Researcher: What makes this site hard to bind? The target is the C-terminal OB-fold domain of ChsH2 from Desulfotruncus arcticus, and the surface in question mixes oily side chains with acidic ones and exposed backbone. A binder has to cover the grease without leaving charges or backbone polar groups unpaired.
Target sequence: MNYLTCLKCEKCGKINMLPAIHCRNCGYGQLNEINFSEGALYSYTKIHVPPDGWNSTTPYIVGVIELEKGSLVSALYSGEKDALTVGNRVNLMLKDERLFFW
Starting nanobody, our first parent sequence: EVQLVESGGGLVQAGGSLGLSCSASGLTLSNYLNGWYRQAPGKQREFVARISDSGATNYADTVKGRFTISRDNAKNTVYLQMNSLKPEDTAVYYCSSLKQYSPQYWGQGTLVTVSS

Modeller: That is the problem, and the nanobody meets it mainly with its second and third CDR loops. Every structure and every ranking here comes from computation, not measurement, so the predicted effects on binding may be mistaken. "Scores above" or "below" means predicted binding relative to the parent sequence, and only a variant that scores above replaces it. Residues are numbered sequentially along each chain.

Researcher: Start with p.Thr57Met + p.Lys99Tyr + p.Gln100Leu. In the parent sequence, CDR2's Thr57 grazes target Ile21 and His22. In CDR3, Lys99 grazes target Leu18 and Glu97, while Gln100 packs against Met17 and Leu18 and hydrogen-bonds to Leu18's backbone. What happens?

Modeller: The variant scores far below the parent sequence. No reliable placement emerges, so new contacts can't be read. Leucine cannot make glutamine's hydrogen bond, which may contribute, but three substitutions arrive together and none can be singled out.

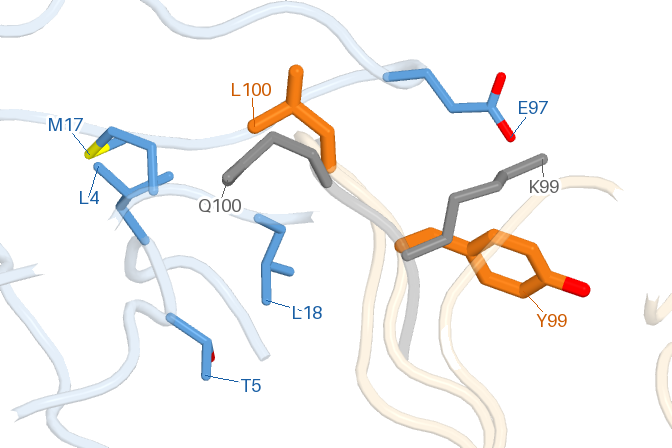
p.Gln100Leu and p.Lys99Tyr, old side chains gray and new ones orange, beside target Leu4, Thr5, Met17, Leu18 and Glu97 in blue. Dashes in these pictures mark polar contacts in a single prediction; the text counts only contacts that most of the models share.

Researcher: Next, p.Gln104Met alone. Gln104, late in CDR3, hydrogen-bonds to target Glu33 and packs against it.

Modeller: It scores below. Met104 only skims target Thr5, and the binder's Arg50 loses its salt bridge with Glu33 while gaining contact with Ile21. Methionine is uncharged and oily, so it probably makes a poor partner for an acidic side chain.

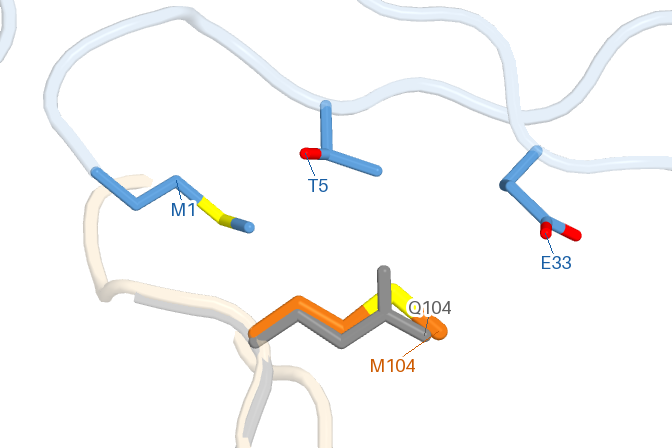
p.Gln104Met with target Met1, Thr5 and Glu33.

Researcher: And p.Leu33Ser + p.Ile51Asn + p.Thr57Val? Leu33 in CDR1 lightly touches target Leu7, Leu18, Pro19 and Ala20; Ile51 in CDR2 touches Ile21, and Thr57 touches Ile21 and His22.

Modeller: This one lands far below the parent sequence, without a dependable pose to inspect. Two oily residues become polar near an oily patch, a plausible handicap, though the variant can't separate them from the valine.

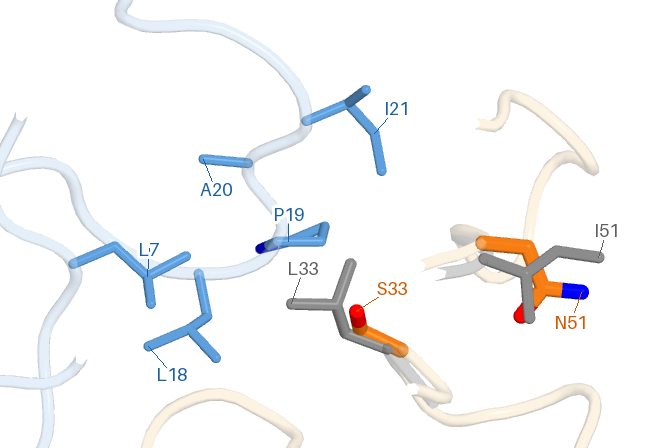
p.Leu33Ser and p.Ile51Asn with target Leu7, Leu18, Pro19, Ala20 and Ile21.

Researcher: Now three CDR3 substitutions: p.Leu98Tyr + p.Gln100Arg + p.Gln104His. Leu98 packs against target Thr5 and Leu18. Gln100 and Gln104 have the contacts already described, with Leu18's backbone and Glu33 among them.

Modeller: Again the score falls far below, and the model gives no trustworthy interface. Tyrosine and arginine are both larger than the residues they replace, so crowding is possible. Which substitution does the damage remains open.

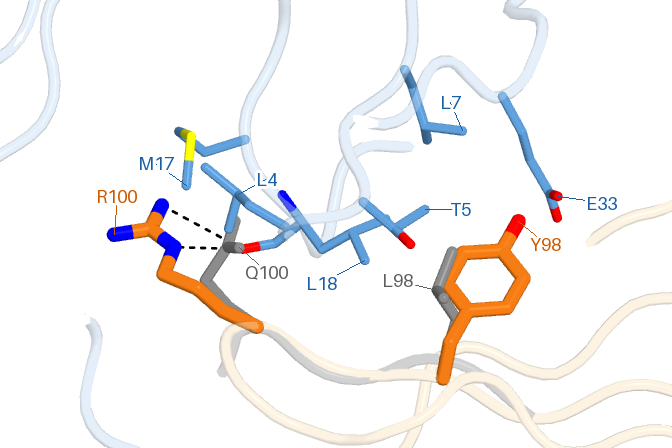
p.Gln100Arg and p.Leu98Tyr with target Leu4, Thr5, Leu7, Met17, Leu18 and Glu33.

Researcher: What about p.Leu33Met + p.Ser52Ile + p.Gln104Lys? Leu33 and Gln104 are as before, and Ser52 in CDR2 just reaches target Ile21.

Modeller: It scores level with the parent sequence, which therefore stays. Met33 now packs against target Leu7, Leu18 and Pro19, Ile52 against Pro19 and Ile21, and Lys104 forms a salt bridge with Glu33. Against that, Arg50 loses its own salt bridge with Glu33, Phe47 leaves Gln30 and Asn58 leaves Gly29. Gains and losses may simply cancel.

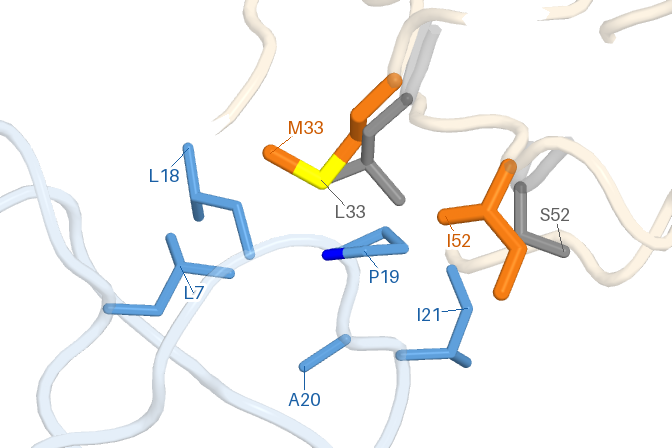
p.Leu33Met and p.Ser52Ile with target Leu7, Leu18, Pro19, Ala20 and Ile21.

Researcher: Then p.Ile51Met + p.Ser52Trp + p.Gln100Phe. Ile51 and Ser52 each make slight contact with target Ile21; Gln100 holds Leu18's backbone and packs on Met17 and Leu18.

Modeller: The score is far below, and the new side chains have no settled position. Tryptophan and phenylalanine bring much more bulk than serine and glutamine, which may not fit, but the three changes can't be told apart.

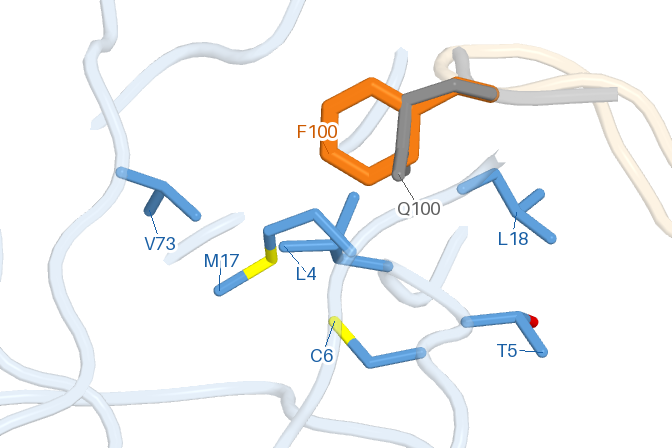
p.Gln100Phe with target Leu4, Thr5, Cys6, Met17, Leu18 and Val73.

Researcher: Consider p.Thr57Val + p.Lys99Thr + p.Ser102Gly. Thr57 and Lys99 make only light contacts, while Ser102 in CDR3 hydrogen-bonds to target Glu97.

Modeller: Far below once more, with no firm pose. Glycine has no side chain to keep the bond to Glu97, yet whether that loss matters can't be judged from this combination.

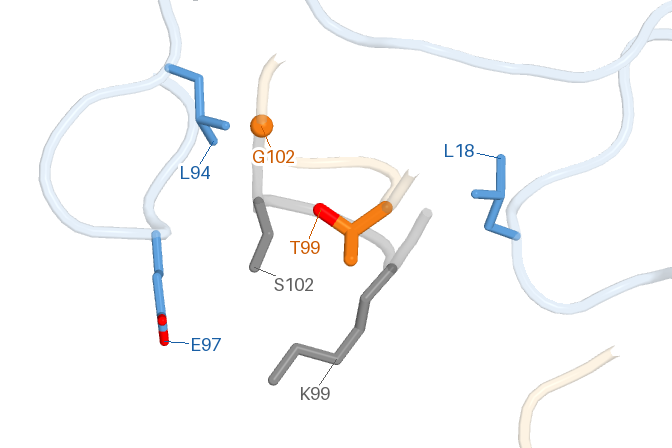
p.Ser102Gly and p.Lys99Thr with target Leu18, Leu94 and Glu97.

Researcher: How does p.Ala56Lys + p.Tyr101Asn fare? Ala56 in CDR2 brushes target Ile21. Tyr101 in CDR3 packs against Leu4, Leu94, Glu97 and Leu99.

Modeller: It scores below. Asn101 keeps Leu94 and Glu97 but loses Leu4 and Leu99; Gln100 also leaves Met17, while Ser52 gains Ile21. Lys56 still only brushes Ile21. Asparagine is smaller and more polar than tyrosine, so it likely covers less of the oily surface.

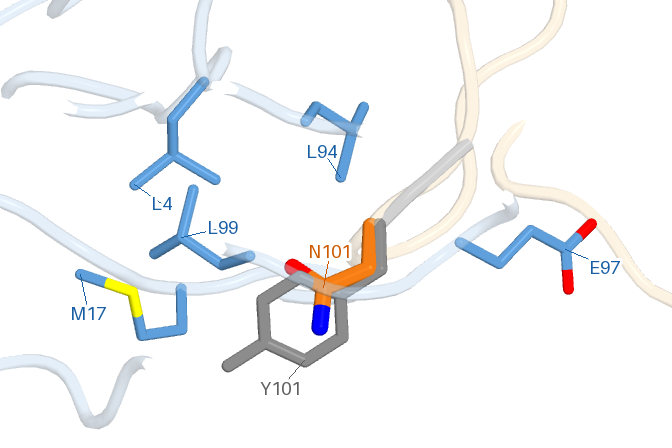
p.Tyr101Asn with target Leu4, Met17, Leu94, Glu97 and Leu99.

Researcher: Now p.Ser102Lys by itself, replacing the serine that hydrogen-bonds to target Glu97.

Modeller: This variant scores below the parent sequence, although Lys102 packs on Glu97 and forms a salt bridge with it, and Arg50 gains contact with Ile21. The contacts don't explain the drop.

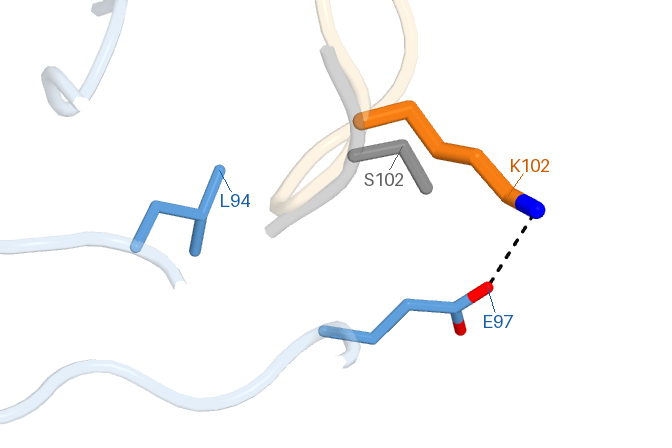
p.Ser102Lys with target Leu94 and Glu97.

Researcher: And p.Ala56Phe + p.Tyr59Ile + p.Pro103Lys? Ala56 touches target Ile21 lightly, Pro103 touches Leu94 lightly, and Tyr59 has no steady target contact.

Modeller: The two score about the same, so the parent sequence holds. Phe56 and Lys103 repeat the light contacts of their predecessors, Ile59 grazes Gln30, and Ser102 loses its bond to Glu97. These positions contribute little contact before or after, which fits the flat result.

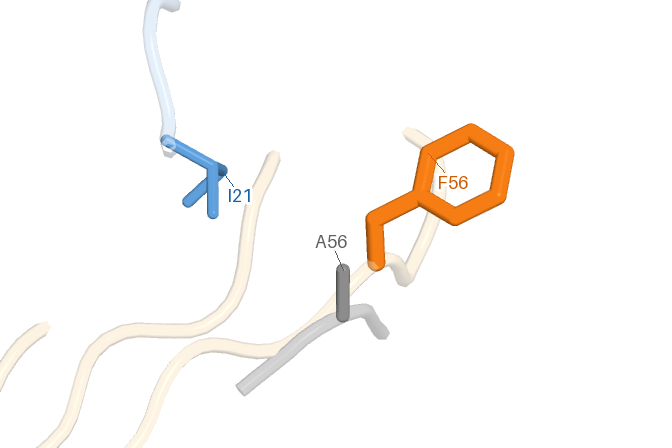
p.Ala56Phe with target Ile21.

Researcher: Next is p.Arg50Val + p.Asn58Thr + p.Tyr59Asn, all in CDR2. Arg50 packs on target Leu7, hydrogen-bonds to Leu31's backbone and forms a salt bridge with Glu33. Asn58 packs on Ile21 and Gly29 and bonds to Gly29's backbone.

Modeller: The score drops far below, and no credible new contacts can be listed. Valine has no charge to offer Glu33, a likely part of the problem, but the trio leaves the blame shared.

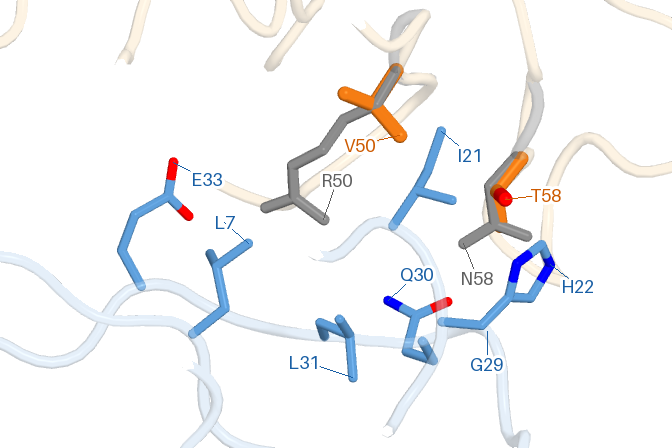
p.Asn58Thr and p.Arg50Val, laid onto the earlier design's pose, with target Leu7, Ile21, His22, Gly29, Gln30, Leu31 and Glu33.

Researcher: Take p.Asn58Gln + p.Gln104Arg. Asn58 sits over target Ile21 and Gly29, and Gln104 hydrogen-bonds to Glu33.

Modeller: It scores above, and becomes the new parent sequence. Gln58 hydrogen-bonds to target Gln30 and Leu31's backbone, and Arg104 forms a salt bridge with Glu33. Ser52 now packs on Ile21, Asp53 on Pro19, and Tyr59's backbone bonds to Gln30; Phe47's packing on Gln30 and Ser102's bond to Glu97 disappear. Arginine's positive charge suits Glu33, though the two substitutions share any credit.

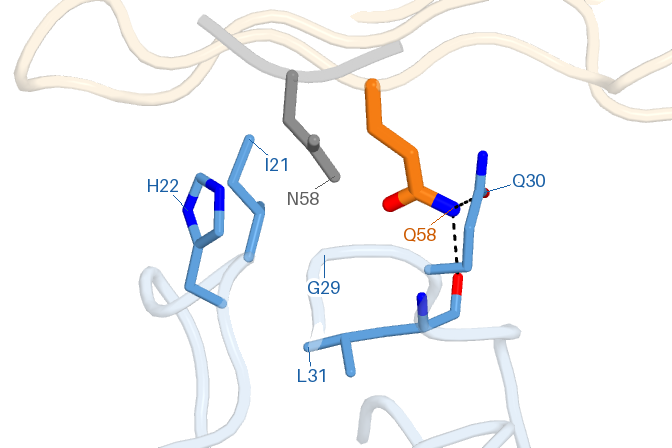
p.Asn58Gln with target Ile21, His22, Gly29, Gln30 and Leu31.

Researcher: On that new parent, p.Ser52Ile + p.Gln100Ile + p.Arg104Asn. Ser52 packs on target Ile21, Gln100 now bonds to the backbones of Thr5 and Leu18 while packing on Met17 and Leu18, and Arg104 pairs with Glu33.

Modeller: The variant scores below. Ile52 packs on Pro19 and Ile21, but Ile100 retains only Leu18, and Asn104 bonds to Thr5 instead of pairing with Glu33. Lost polar and charged contacts probably outweigh the added grease, without showing which loss counts most.

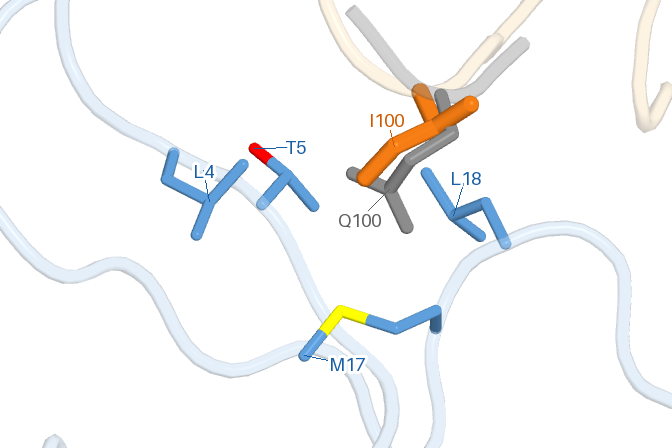
p.Gln100Ile with target Leu4, Thr5, Met17 and Leu18.

Researcher: Position 52 alone, then: p.Ser52Asn, where serine packs on target Ile21.

Modeller: Asparagine scores above serine, and the variant is carried forward as the parent sequence. Asn52 hydrogen-bonds to Pro19's backbone and packs on both Pro19 and Ile21. Its longer polar side chain plausibly supplies the extra bond, and here nothing else is changed.

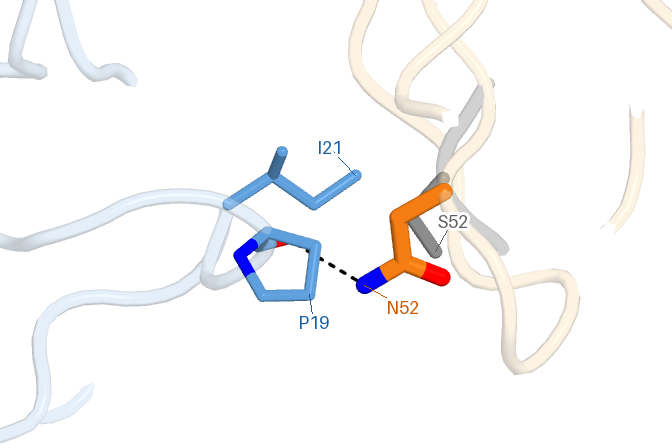
p.Ser52Asn with target Pro19 and Ile21.

Researcher: With Asn52 in place, what does p.Leu33Val + p.Arg50Lys do? Leu33 packs on target Ile21. Arg50 packs there too, bonds to Leu31's backbone and pairs with Glu33.

Modeller: It scores far below. Val33 shifts to Pro19, and Lys50 keeps only Ile21. Tyr37 also stops packing on Glu33, while Ser102 regains its bond to Glu97. Losing Arg50's polar contacts is a reasonable suspect, but valine hasn't been ruled out.

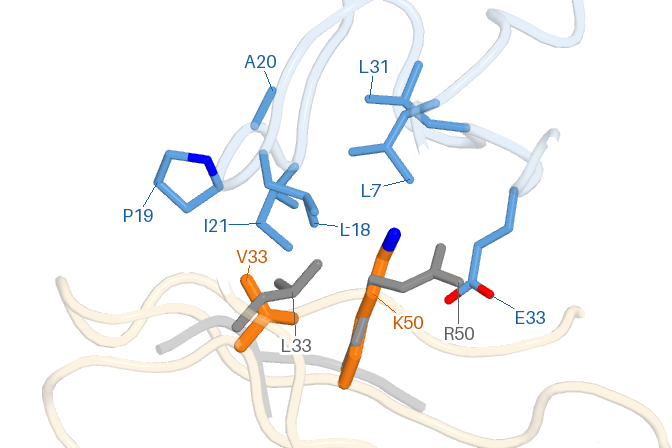
p.Arg50Lys and p.Leu33Val with target Leu7, Leu18, Pro19, Ala20, Ile21, Leu31 and Glu33.

Researcher: A small one: p.Ala56Ser. Ala56 now packs on target Ile21.

Modeller: No real difference; it scores level, and the parent sequence stays. Ser56 packs on Ile21 just as alanine does, and the two residues are close in size.

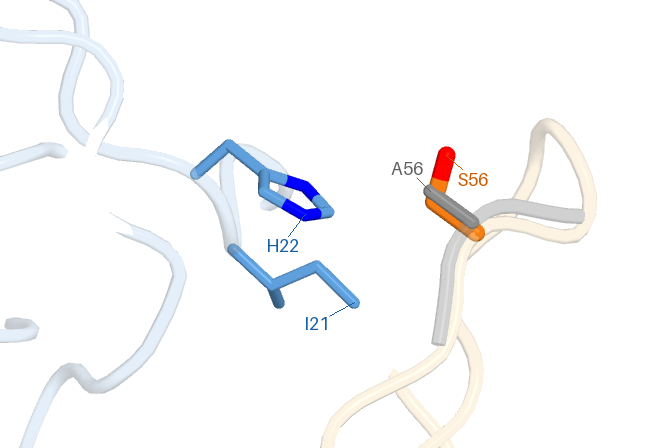
p.Ala56Ser with target Ile21 and His22.

Researcher: Then p.Leu33Ile + p.Tyr59His + p.Lys99Gln. Leu33 packs on target Ile21, Tyr59 bonds to Gln30 through its own backbone, and Lys99 merely grazes Leu18.

Modeller: This combination scores above and becomes the parent sequence. Ile33 packs on Leu18, Pro19 and Ile21, His59 keeps the backbone bond, and Gln99 still grazes Leu18. Thr57's backbone also gains a bond to His22. The wider oily contact at 33 may help, but the other two substitutions can't be discounted.

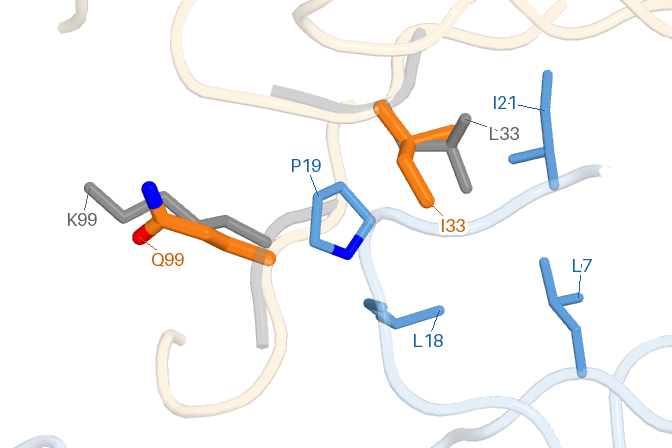
p.Leu33Ile and p.Lys99Gln with target Leu7, Leu18, Pro19 and Ile21.

Researcher: From there, p.Thr57Asn + p.Arg104His. Thr57's backbone bonds to target His22, and Arg104 pairs with Glu33.

Modeller: It scores below. Asn57 preserves the backbone bond, whereas His104 scarcely meets Glu33. Histidine is often uncharged near neutral pH, so a weaker attraction to Glu33 is likely, though Asn57 may play a part.

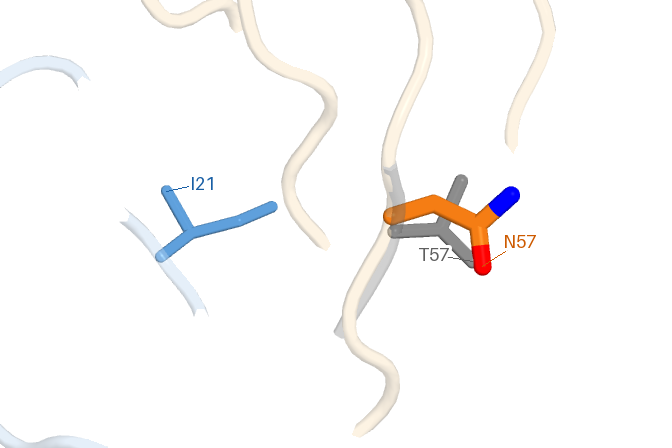
p.Thr57Asn with target Ile21.

Researcher: Finally p.Arg50Lys alone. Arg50 packs on target Leu7 and Ile21, bonds to Leu31's backbone and pairs with Glu33.

Modeller: On its own it scores far below. Lys50 keeps the bond to Leu31's backbone but loses the salt bridge and both packing contacts. Ile33 leaves Ile21, Tyr37 stops packing on Glu33, and Thr57's backbone bond to His22 goes. Both residues are positive, so charge alone seems insufficient; arginine's larger polar head may be what serves several contacts at once.

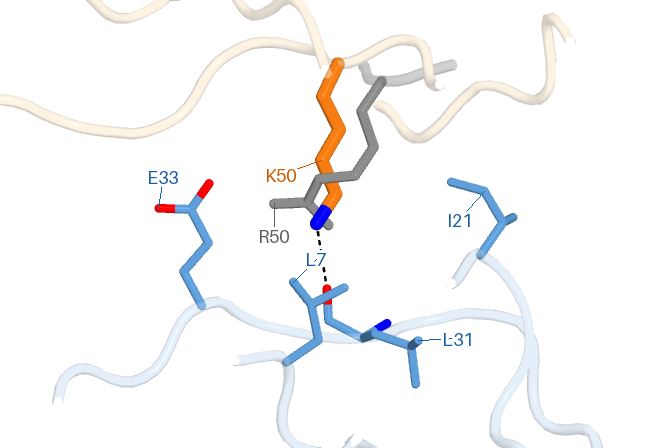
p.Arg50Lys with target Leu7, Ile21, Leu31 and Glu33.

Researcher: So which sequence finishes as the best?

Modeller: The parent sequence carrying Ile33, Asn52, Gln58, His59, Gln99 and Arg104. It scores far above the starting nanobody, with a confidently predicted interface.
Final sequence: EVQLVESGGGLVQAGGSLGLSCSASGLTLSNYINGWYRQAPGKQREFVARINDSGATQHADTVKGRFTISRDNAKNTVYLQMNSLKPEDTAVYYCSSLQQYSPRYWGQGTLVTVSS

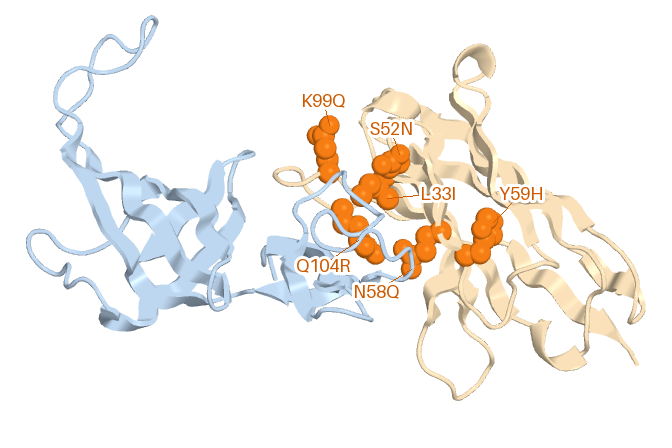
The whole final complex, target pale blue and binder pale orange, with side chains that differ from the start as orange spheres.

Researcher: What does this target want from a binder?

Modeller: The predictions favor positive charge facing target Glu33. Arginine at 50 is the clearest requirement, since lysine alone costs a great deal. Arginine at 104 appears in the best design; methionine alone scores below, and asparagine and histidine do so in combinations, while lysine sits in a level one.

Around target Pro19 and Ile21, they favor asparagine at 52, the cleanest gain, and an oily residue at 33, where isoleucine is in the best design. Gln58 reaches Gln30 and Leu31's backbone, but its benefit is shared with Arg104.

In CDR3, keeping Gln100 looks prudent: leucine, arginine, phenylalanine and isoleucine all appear in variants that score below, though never alone. Leu98 and Tyr101 cover oily surface, and their replacements also fare poorly in company. Position 56 tolerates serine, and phenylalanine within a level combination.

The things to avoid are lysine at 102, even though it pairs with Glu97, and, more tentatively, replacing Thr57, since every combination that changes it scores below. A new contact is no guarantee of a better prediction; the arrangement that holds Glu33, the oily patch and the exposed backbone together is what the predictions reward.